The starting design was an 87-residue minibinder modelled against a phage protein, or possibly a single domain of one. It sat with its second helix across the target and its first and third helices making smaller contacts.

Target sequence: MSQLTSLTDFLIASMPKRAMQGFDSQMDEITFIPAQRDIGLGQYRIAVIRYNAVLTWERYPYREHDPKILMTLLMAWLSEDASGLLEETGLESELPEFDIDIIDQDTAIVVVTLPLADALDLIPDKDGPIPFDGQRWRLAAPDIWQADEVTVIPRTEGQA

Starting design: SYEEQERIREKLKQLYITINANYKELEQHRLLSSDLAERSEVVINLLNYVLEVYDGDMEEIKEEYLPELYEIMNEQDEVLKEWREAQ

Computed backbone of the complex, before any changes:
Amino acid sequence: MSQLTSLTDFLIASMPKRAMQGFDSQMDEITFIPAQRDIGLGQYRIAVIRYNAVLTWERYPYREHDPKILMTLLMAWLSEDASGLLEETGLESELPEFDIDIIDQDTAIVVVTLPLADALDLIPDKDGPIPFDGQRWRLAAPDIWQADEVTVIPRTEGQA
Amino acid sequence: SYEEQERIREKLKQLYITINANYKELEQHRLLSSDLAERSEVVINLLNYVLEVYDGDMEEIKEEYLPELYEIMNEQDEVLKEWREAQ
């Protein structure tokens, strides 16, 4: 899962549905940073990508949802999730850039730009789509999700 | 044998559950160094691949990787233990 997807999911979960209407995100100016190395257990990092994430709200309801709340959510997310890969690349994390343009008494155009980074990591897979270094690979699944819950079975918690 | 393969698979599944849960707890309390975080993620990615995609010999996975899996899990446990004792 990319940092952009992670940030987007966090914002969707943390903001009212009305505030997220007209929301759009994109990766701009994607650059590749040569960070090739073995990351252990047969896995290989072939690159780190850096990009400018551009978050746009075309109709932000600023009277219903204070833009300072959005600013706070972005800084909270950055404080917890964003620090590792940009530091590895030798690029210091730049702070978000916020532009707010009120267009009428109910709505504004909000644009947020911030640098994000994602690793491109490979795991061997003989049926994988990526040929490299004389073998085949797939992208590693960097999704750190909940451990299987013991509750997977509970359809059977009958009664005694 | 099929029975041995399934036994190894179940052991790897239990390790996956434990390592992933430890990782989440460490993250929640901001106890991950960059090094431990990366090594944990690599192990989690391996286990996810082995449990969901890999259809080869589970004994090869066990022989190749099991020591590293325990090493990471033990390191996670040690950090969590120290944090809990300091509370």
């Amino acid at each position: 899962m990319s940092q952009l997807t992670s940030l987007t999911d966090f914002l969707i979960a943390s903001m009212p549905k009305r505030a997220m209407q007209g929301f759009d995100s994109q990766m701009d100016e994607i650059t590749f940073i040569p960070a090739q190395r073995d990351i252990g257990l047969g896995q290989y990092r072939i690159a780190v990508i850096r990009y400018n994430a551009v978050l746009t709200w075309e109709r932000y309801p600023y009277r219903e949802h204070d833009p300072k709340i959005l600013m706070t959510l972005l800084m909270a997310w950055l404080s917890e999730d964003a620090s590792g890969l940009l530091e590895e690349t030798g690029l210091e994390s730049e702070l978000p850039e916020f532009d707010i343009d009120i267009i009428d008494q109910d709505t504004a155009i909000v644009v947020v730009t911030l640098p994000l980074a994602d690793a491109l990591d490979l795991i061997p897979d003989k049926d994988g789509p990526i040929p490299f270094d004389g073998q085949r690979w797939r992208l590693a699944a960097p999704d750190i999700w909940q451990a299987d819950e013991v509750t997977v079975i509970p359809r059977t918690e009958g009664q005694a | 044998s099929y029975e041995e393969q399934e036994r190894i698979r179940e052991k790897l599944k239990q390790l996956y559950i434990t390592i992933n849960a430890n990782y989440k707890e460490l993250e929640q309390h901001r106890l991950l160094s960059s090094d431990l975080a990366e090594r944990s993620e690599v192990v989690i990615n391996l286990l996810n691949y082995v449990l969901e995609v890999y259809d080869g010999d589970m004994e090869e996975i066990k022989e190749e990787y099991l020591p590293e899996l325990y090493e990471i899990m033990n390191e996670q446990d040690e950090v969590l233990k120290e944090w809990r004792e300091a509370q």

All structures and outcomes described here were predicted by computation, and none was measured in an experiment.

On helix 2, binder E38 formed salt bridges with target R37 and R45, although it also lay near the like charge of target E88. Binder V42 rested on target I39 and L41 and made a backbone hydrogen bond to target Q43. Further along, binder N45 lay against target A140 and A141, and binder Y49 against target I123, D125 and R138. Binder V43, L46, Y65 and E68 gathered around L41 in a target loop, while binder Y16, on helix 1, met target W145.

Trial 1 introduced A37R, and predicted affinity for the target was maintained. Neither alanine nor arginine at this helix 2 position held a lasting contact, although the pose shifted. The longer, charged side chain apparently found no partner, and the starting design remained the working design.

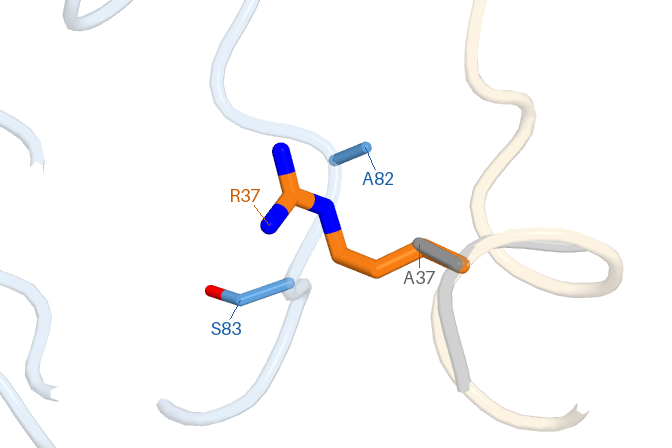
A37R near target A82 and S83, with the old binder laid onto the new pose, the old side chain in gray, the new one in orange and target residues in blue. In every panel, a dashed line is a polar contact in that particular model; the text goes by what most predictions agree on, which may be fewer bonds.

In trial 2, Y65E appeared neutral for predicted binding. The helix 3 tyrosine had leaned on target L41, and glutamate gave up that contact. The binder shifted, bringing its V42 against target Q43 and its N45 against target I123, which may have offset the loss. The substitution was not kept.

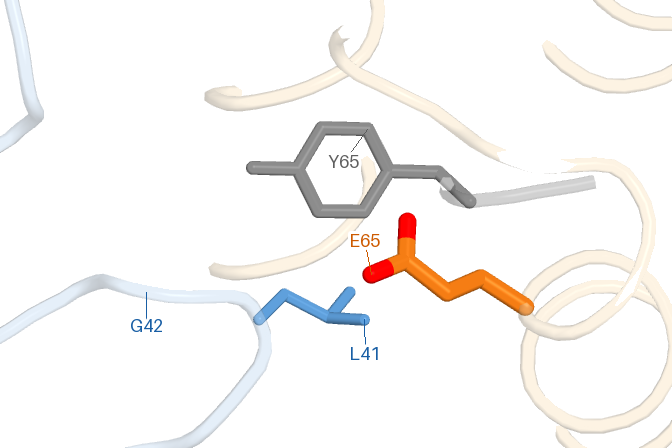
Y65E beside target L41 and G42.

In trial 3, V42R lowered predicted binding sharply. Valine had fitted against the hydrophobic side chains of target I39 and L41, whereas the arginine variant could not be placed reliably on the target. A long, charged side chain probably suited this close nonpolar contact poorly, and valine was retained.

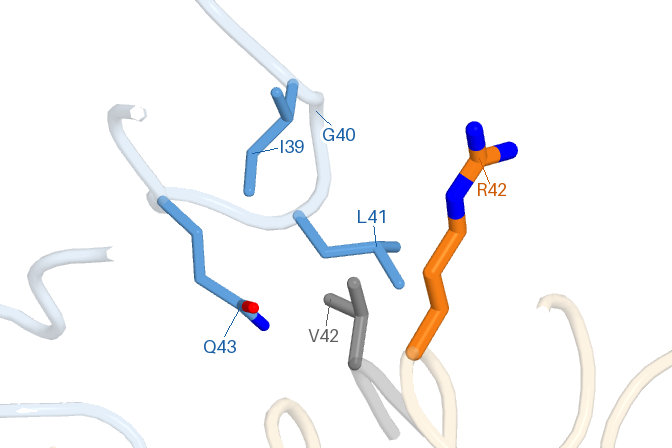
V42R with target I39, G40, L41 and Q43.

The effect of V42E+N45L on modelled binding, in trial 4, was strongly detrimental. No dependable pose emerged, and the pair was set aside. Glutamate would bring a charge to target I39 and L41, while leucine would replace the polar amide that had lain against target A140 and A141. The result with V42R made position 42 a plausible cause, but neither substitution was tested alone.

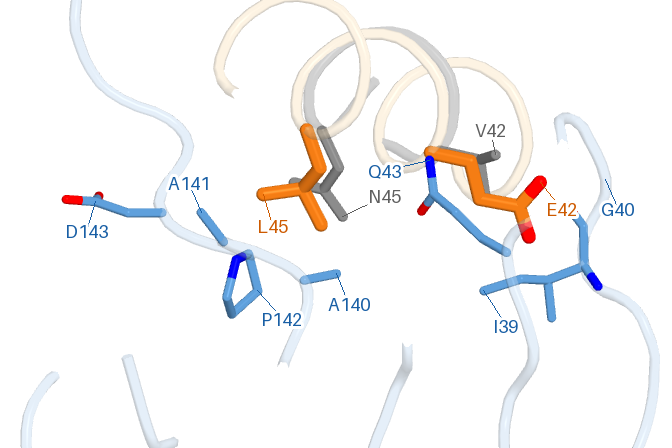
V42E+N45L laid onto the earlier design's pose, with target I39, Q43, A140 and A141 among the residues drawn.

The Y49D variant of trial 5, modelled with the target, was seemingly a much weaker binder. The tyrosine on helix 2 had covered target I123, D125 and R138 and hydrogen-bonded to the backbone of target P124. With aspartate, the binder's placement became uncertain. The short acid probably could not span that surface and may have been repelled by target D125, so tyrosine stayed.

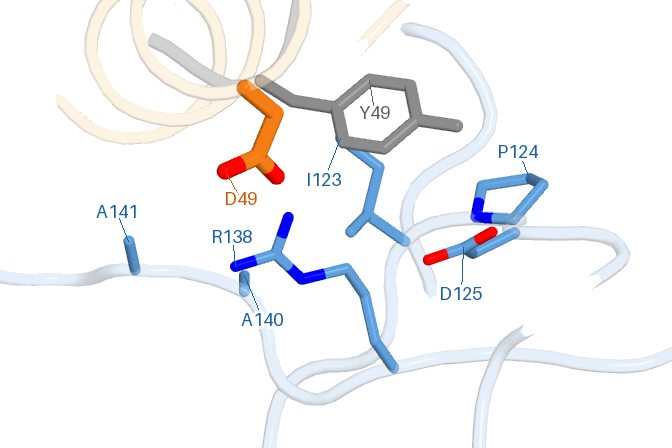
Y49D laid onto the earlier design's pose, near target I123, P124, D125 and R138.

In trial 6, the binder with E38R was predicted to underperform the working design. Glutamate had paired with target R37 and R45, and the variant had no well-defined pose. Reversing the charge presumably turned attraction to those arginines into repulsion, outweighing any relief near target E88. Glutamate was retained.

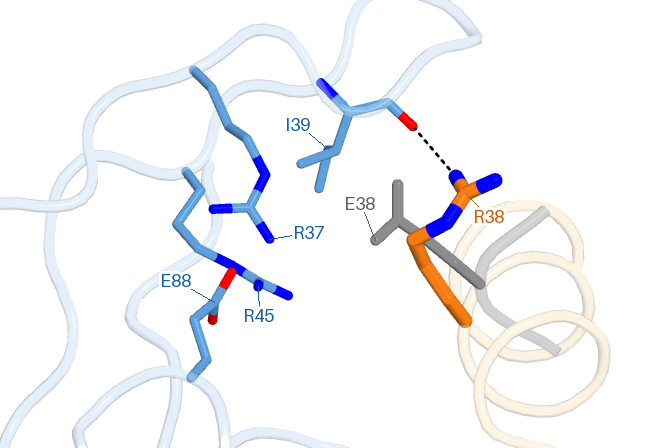
E38R with target R37, I39, R45 and E88.

Trial 7 introduced A37R+E64K, and predicted affinity improved. Binder R37 now grazed target A82 and S83, where alanine had made no stable contact, while position 64 on helix 3 held no steady contact as either residue. Because A37R alone had been neutral, the gain seemed to require E64K, by itself or together with the arginine. The contacts did not explain it, though added positive charge may have suited the acidic target. This variant became the working design.

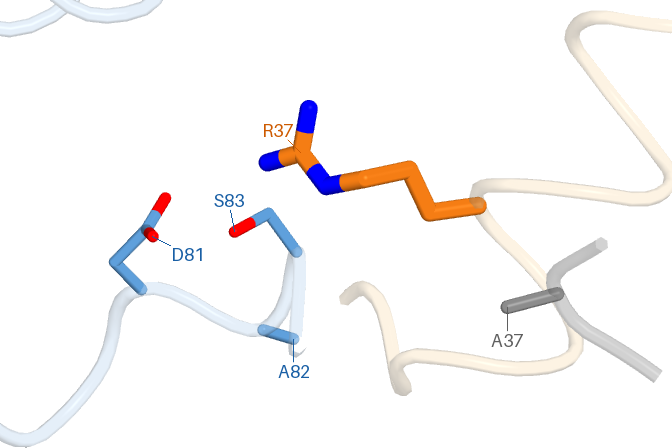
The A37R substitution beside target D81, A82 and S83.

In trial 8, S34T+E68G appeared to compromise predicted binding. Binder S34 on helix 2 had brushed target A82 and S83, binder E68 on helix 3 had rested on target L41, and neither replacement kept those contacts. Glycine also tends to destabilize helices. The loss could not be assigned to either substitution, and both were dropped.

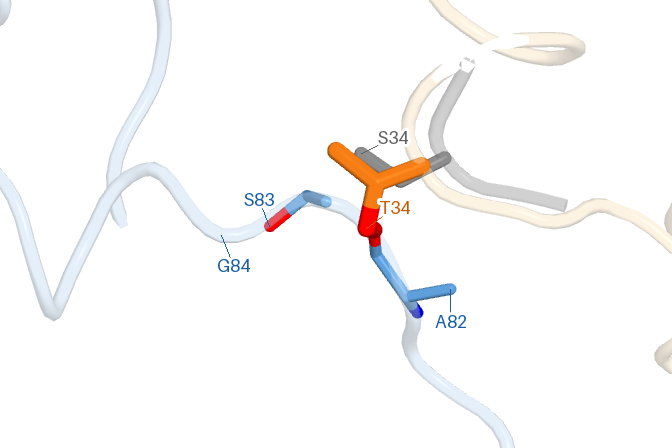
The S34T substitution near target A82, S83 and G84.

In trial 9, E27K raised predicted binding. The helix 1 glutamate had only skimmed target S6, but in a shifted pose lysine lay against target E80 and D81 and hydrogen-bonded to the D81 backbone. Binder R37 also gained a salt bridge with target E88, while binder R30 lost its packing and salt bridge with target E80. A positive side chain likely complemented this acidic stretch better than a negative one, and E27K joined the working design.

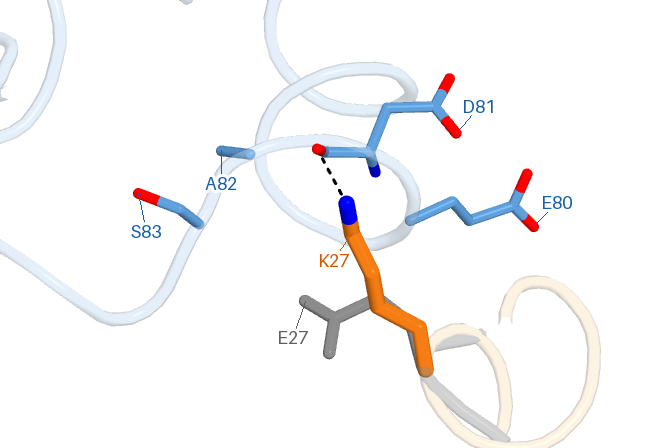
E27K with target E80, D81, A82 and S83, the old binder laid onto the new pose.

The effect of V42Y+N45L on computed binding, in trial 10, was severely detrimental. Binder V42 had been seated on target I39 and L41, and binder N45 on target A140, but the variant gave no trustworthy pose and was discarded. Tyrosine may have been too bulky for the valine's place. N45L was also present, as in trial 4, so its share remained unknown.

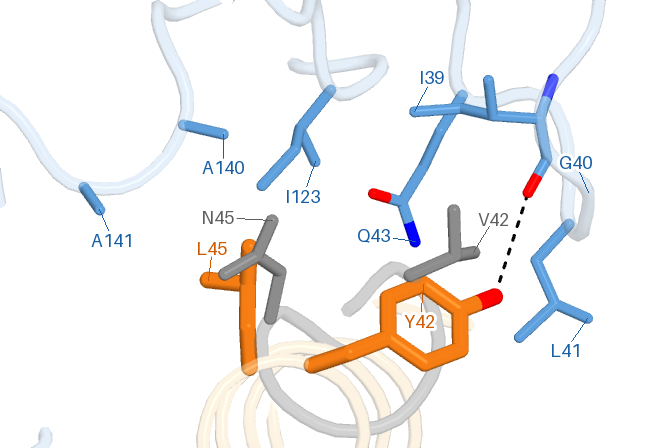
V42Y+N45L with target I39, L41, Q43, I123, A140 and A141.

The Y49L variant of trial 11 was, as modelled, seemingly a far weaker binder. In the working design, tyrosine contacted target I123, D125 and R138 and hydrogen-bonded to D125. Leucine kept only the I123 contact, and the pose moved. Together with Y49D, this suggested that the site favored the reach of the aromatic ring, and perhaps its hydroxyl, beyond simple hydrophobicity. Tyrosine again stayed.

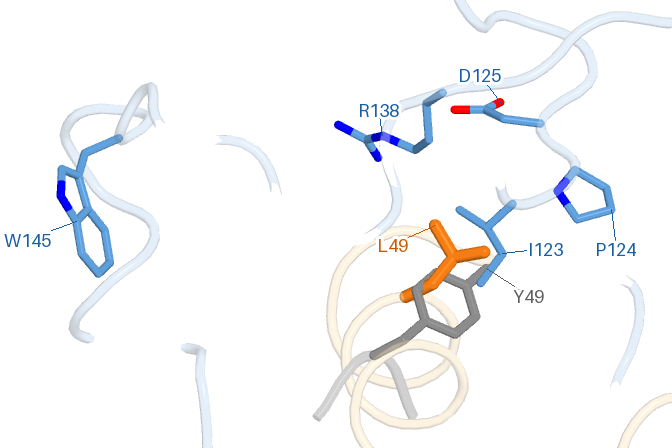
Y49L among target I123, P124, D125, R138 and W145.

In trial 12, the binder with V42S was predicted to fall far short of the working design. It could not be positioned with confidence and was not kept. Serine is small and uncharged, so bulk and charge could not account for every loss at this position. The likelier common thread was removal of valine's compact hydrophobic surface from target I39 and L41.

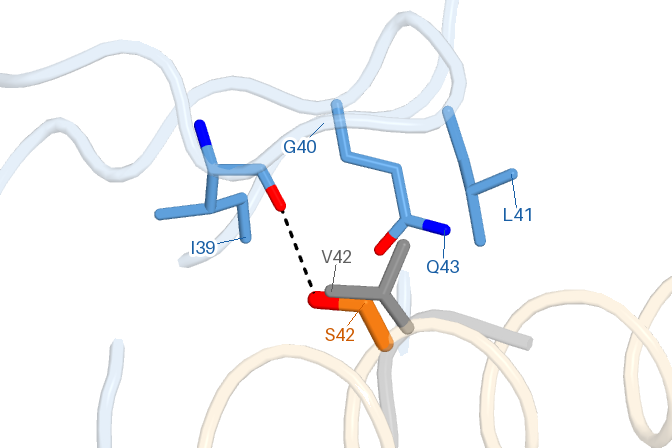
V42S beside target I39, G40, L41 and Q43.

Trial 13 introduced V43A, and predicted affinity improved. Both valine and alanine at this helix 2 position made only glancing contact with target L41. The pose shifted, however, adding packing of binder V42 against target Q43 and of binder L69 against target L41. The smaller, helix-favoring side chain may have let its neighbors settle more closely around the target loop. V43A was carried forward.

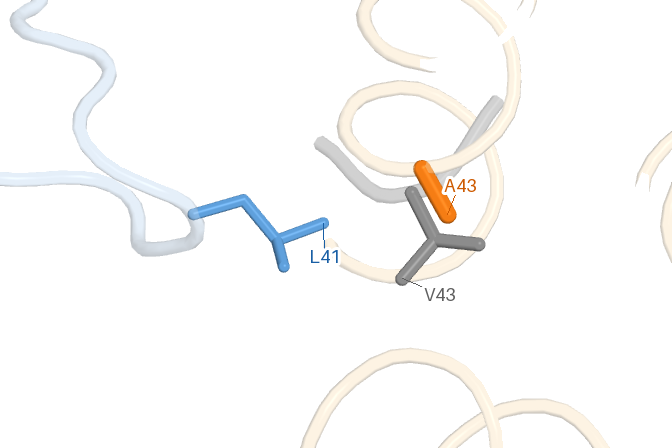
V43A next to target L41.

In trial 14, K27Q appeared neutral for predicted binding. Lysine, which by then formed a salt bridge with target D81, gave way to a glutamine that hydrogen-bonded to the backbone of target E80. A positive charge therefore seemed dispensable, and the earlier gain may have come from replacing an acid with a hydrogen-bond donor. The working design kept lysine.

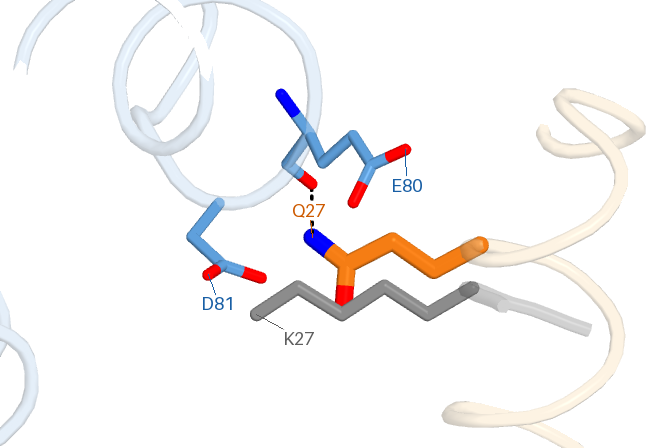
K27Q with target E80 and D81.

In trial 15, N45F+I72M lowered predicted binding greatly. Binder N45 had lain against target A140, and binder I72 on helix 3 had just reached target L41. The variant had no reliable pose and was not adopted. Phenylalanine may have crowded the target loop around A140, but a contribution from methionine could not be excluded.

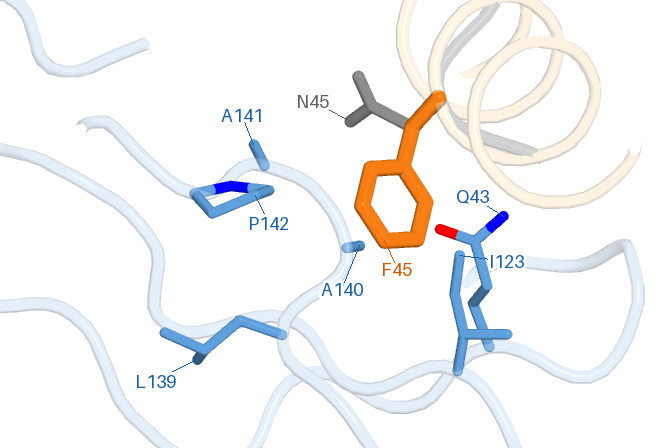
The N45F substitution laid onto the earlier design's pose, with target Q43, I123, L139, A140, A141 and P142.

The best design overall was that of trial 13, carrying E27K+A37R+V43A+E64K. It was predicted to bind far better than the starting design, and its interface was modelled with confidence.

Final design: SYEEQERIREKLKQLYITINANYKELKQHRLLSSDLRERSEVAINLLNYVLEVYDGDMEEIKEKYLPELYEIMNEQDEVLKEWREAQ

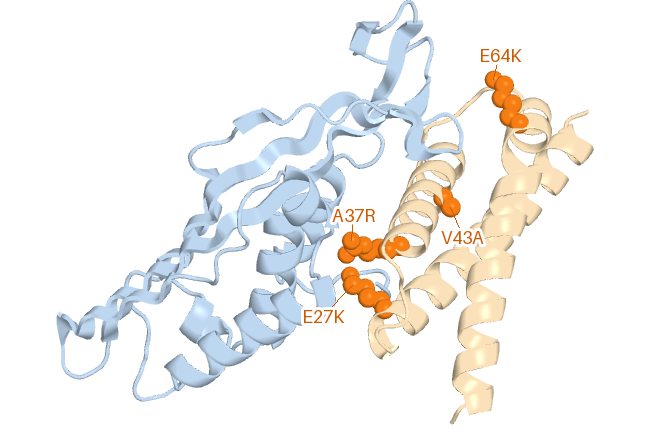
The whole final complex, with the target in pale blue, the binder in pale orange and the side chains that differ from the start as orange spheres.

Taken together, the predictions favored an interface carried by binder helix 2: an acid at position 38 facing target R37 and R45, a compact hydrophobic valine at 42 on target I39 and L41, and a tyrosine at 49 spanning target I123, D125 and R138. Binder L46, Y65, E68 and L69 surrounded target L41, although Y65 had been replaceable in the starting design, and alanine was preferred to valine at binder position 43. Near target E80 and D81, the predictions favored lysine or glutamine at binder position 27, and they also favored the basic pair of binder R37 and K64.

The changes to avoid, by the same predictions, were arginine or serine at binder position 42, aspartate or leucine at 49, and charge reversal at 38. Glutamate or tyrosine at 42, larger hydrophobic residues at 45 and glycine at 68 also warranted caution, though each was tested only alongside another substitution.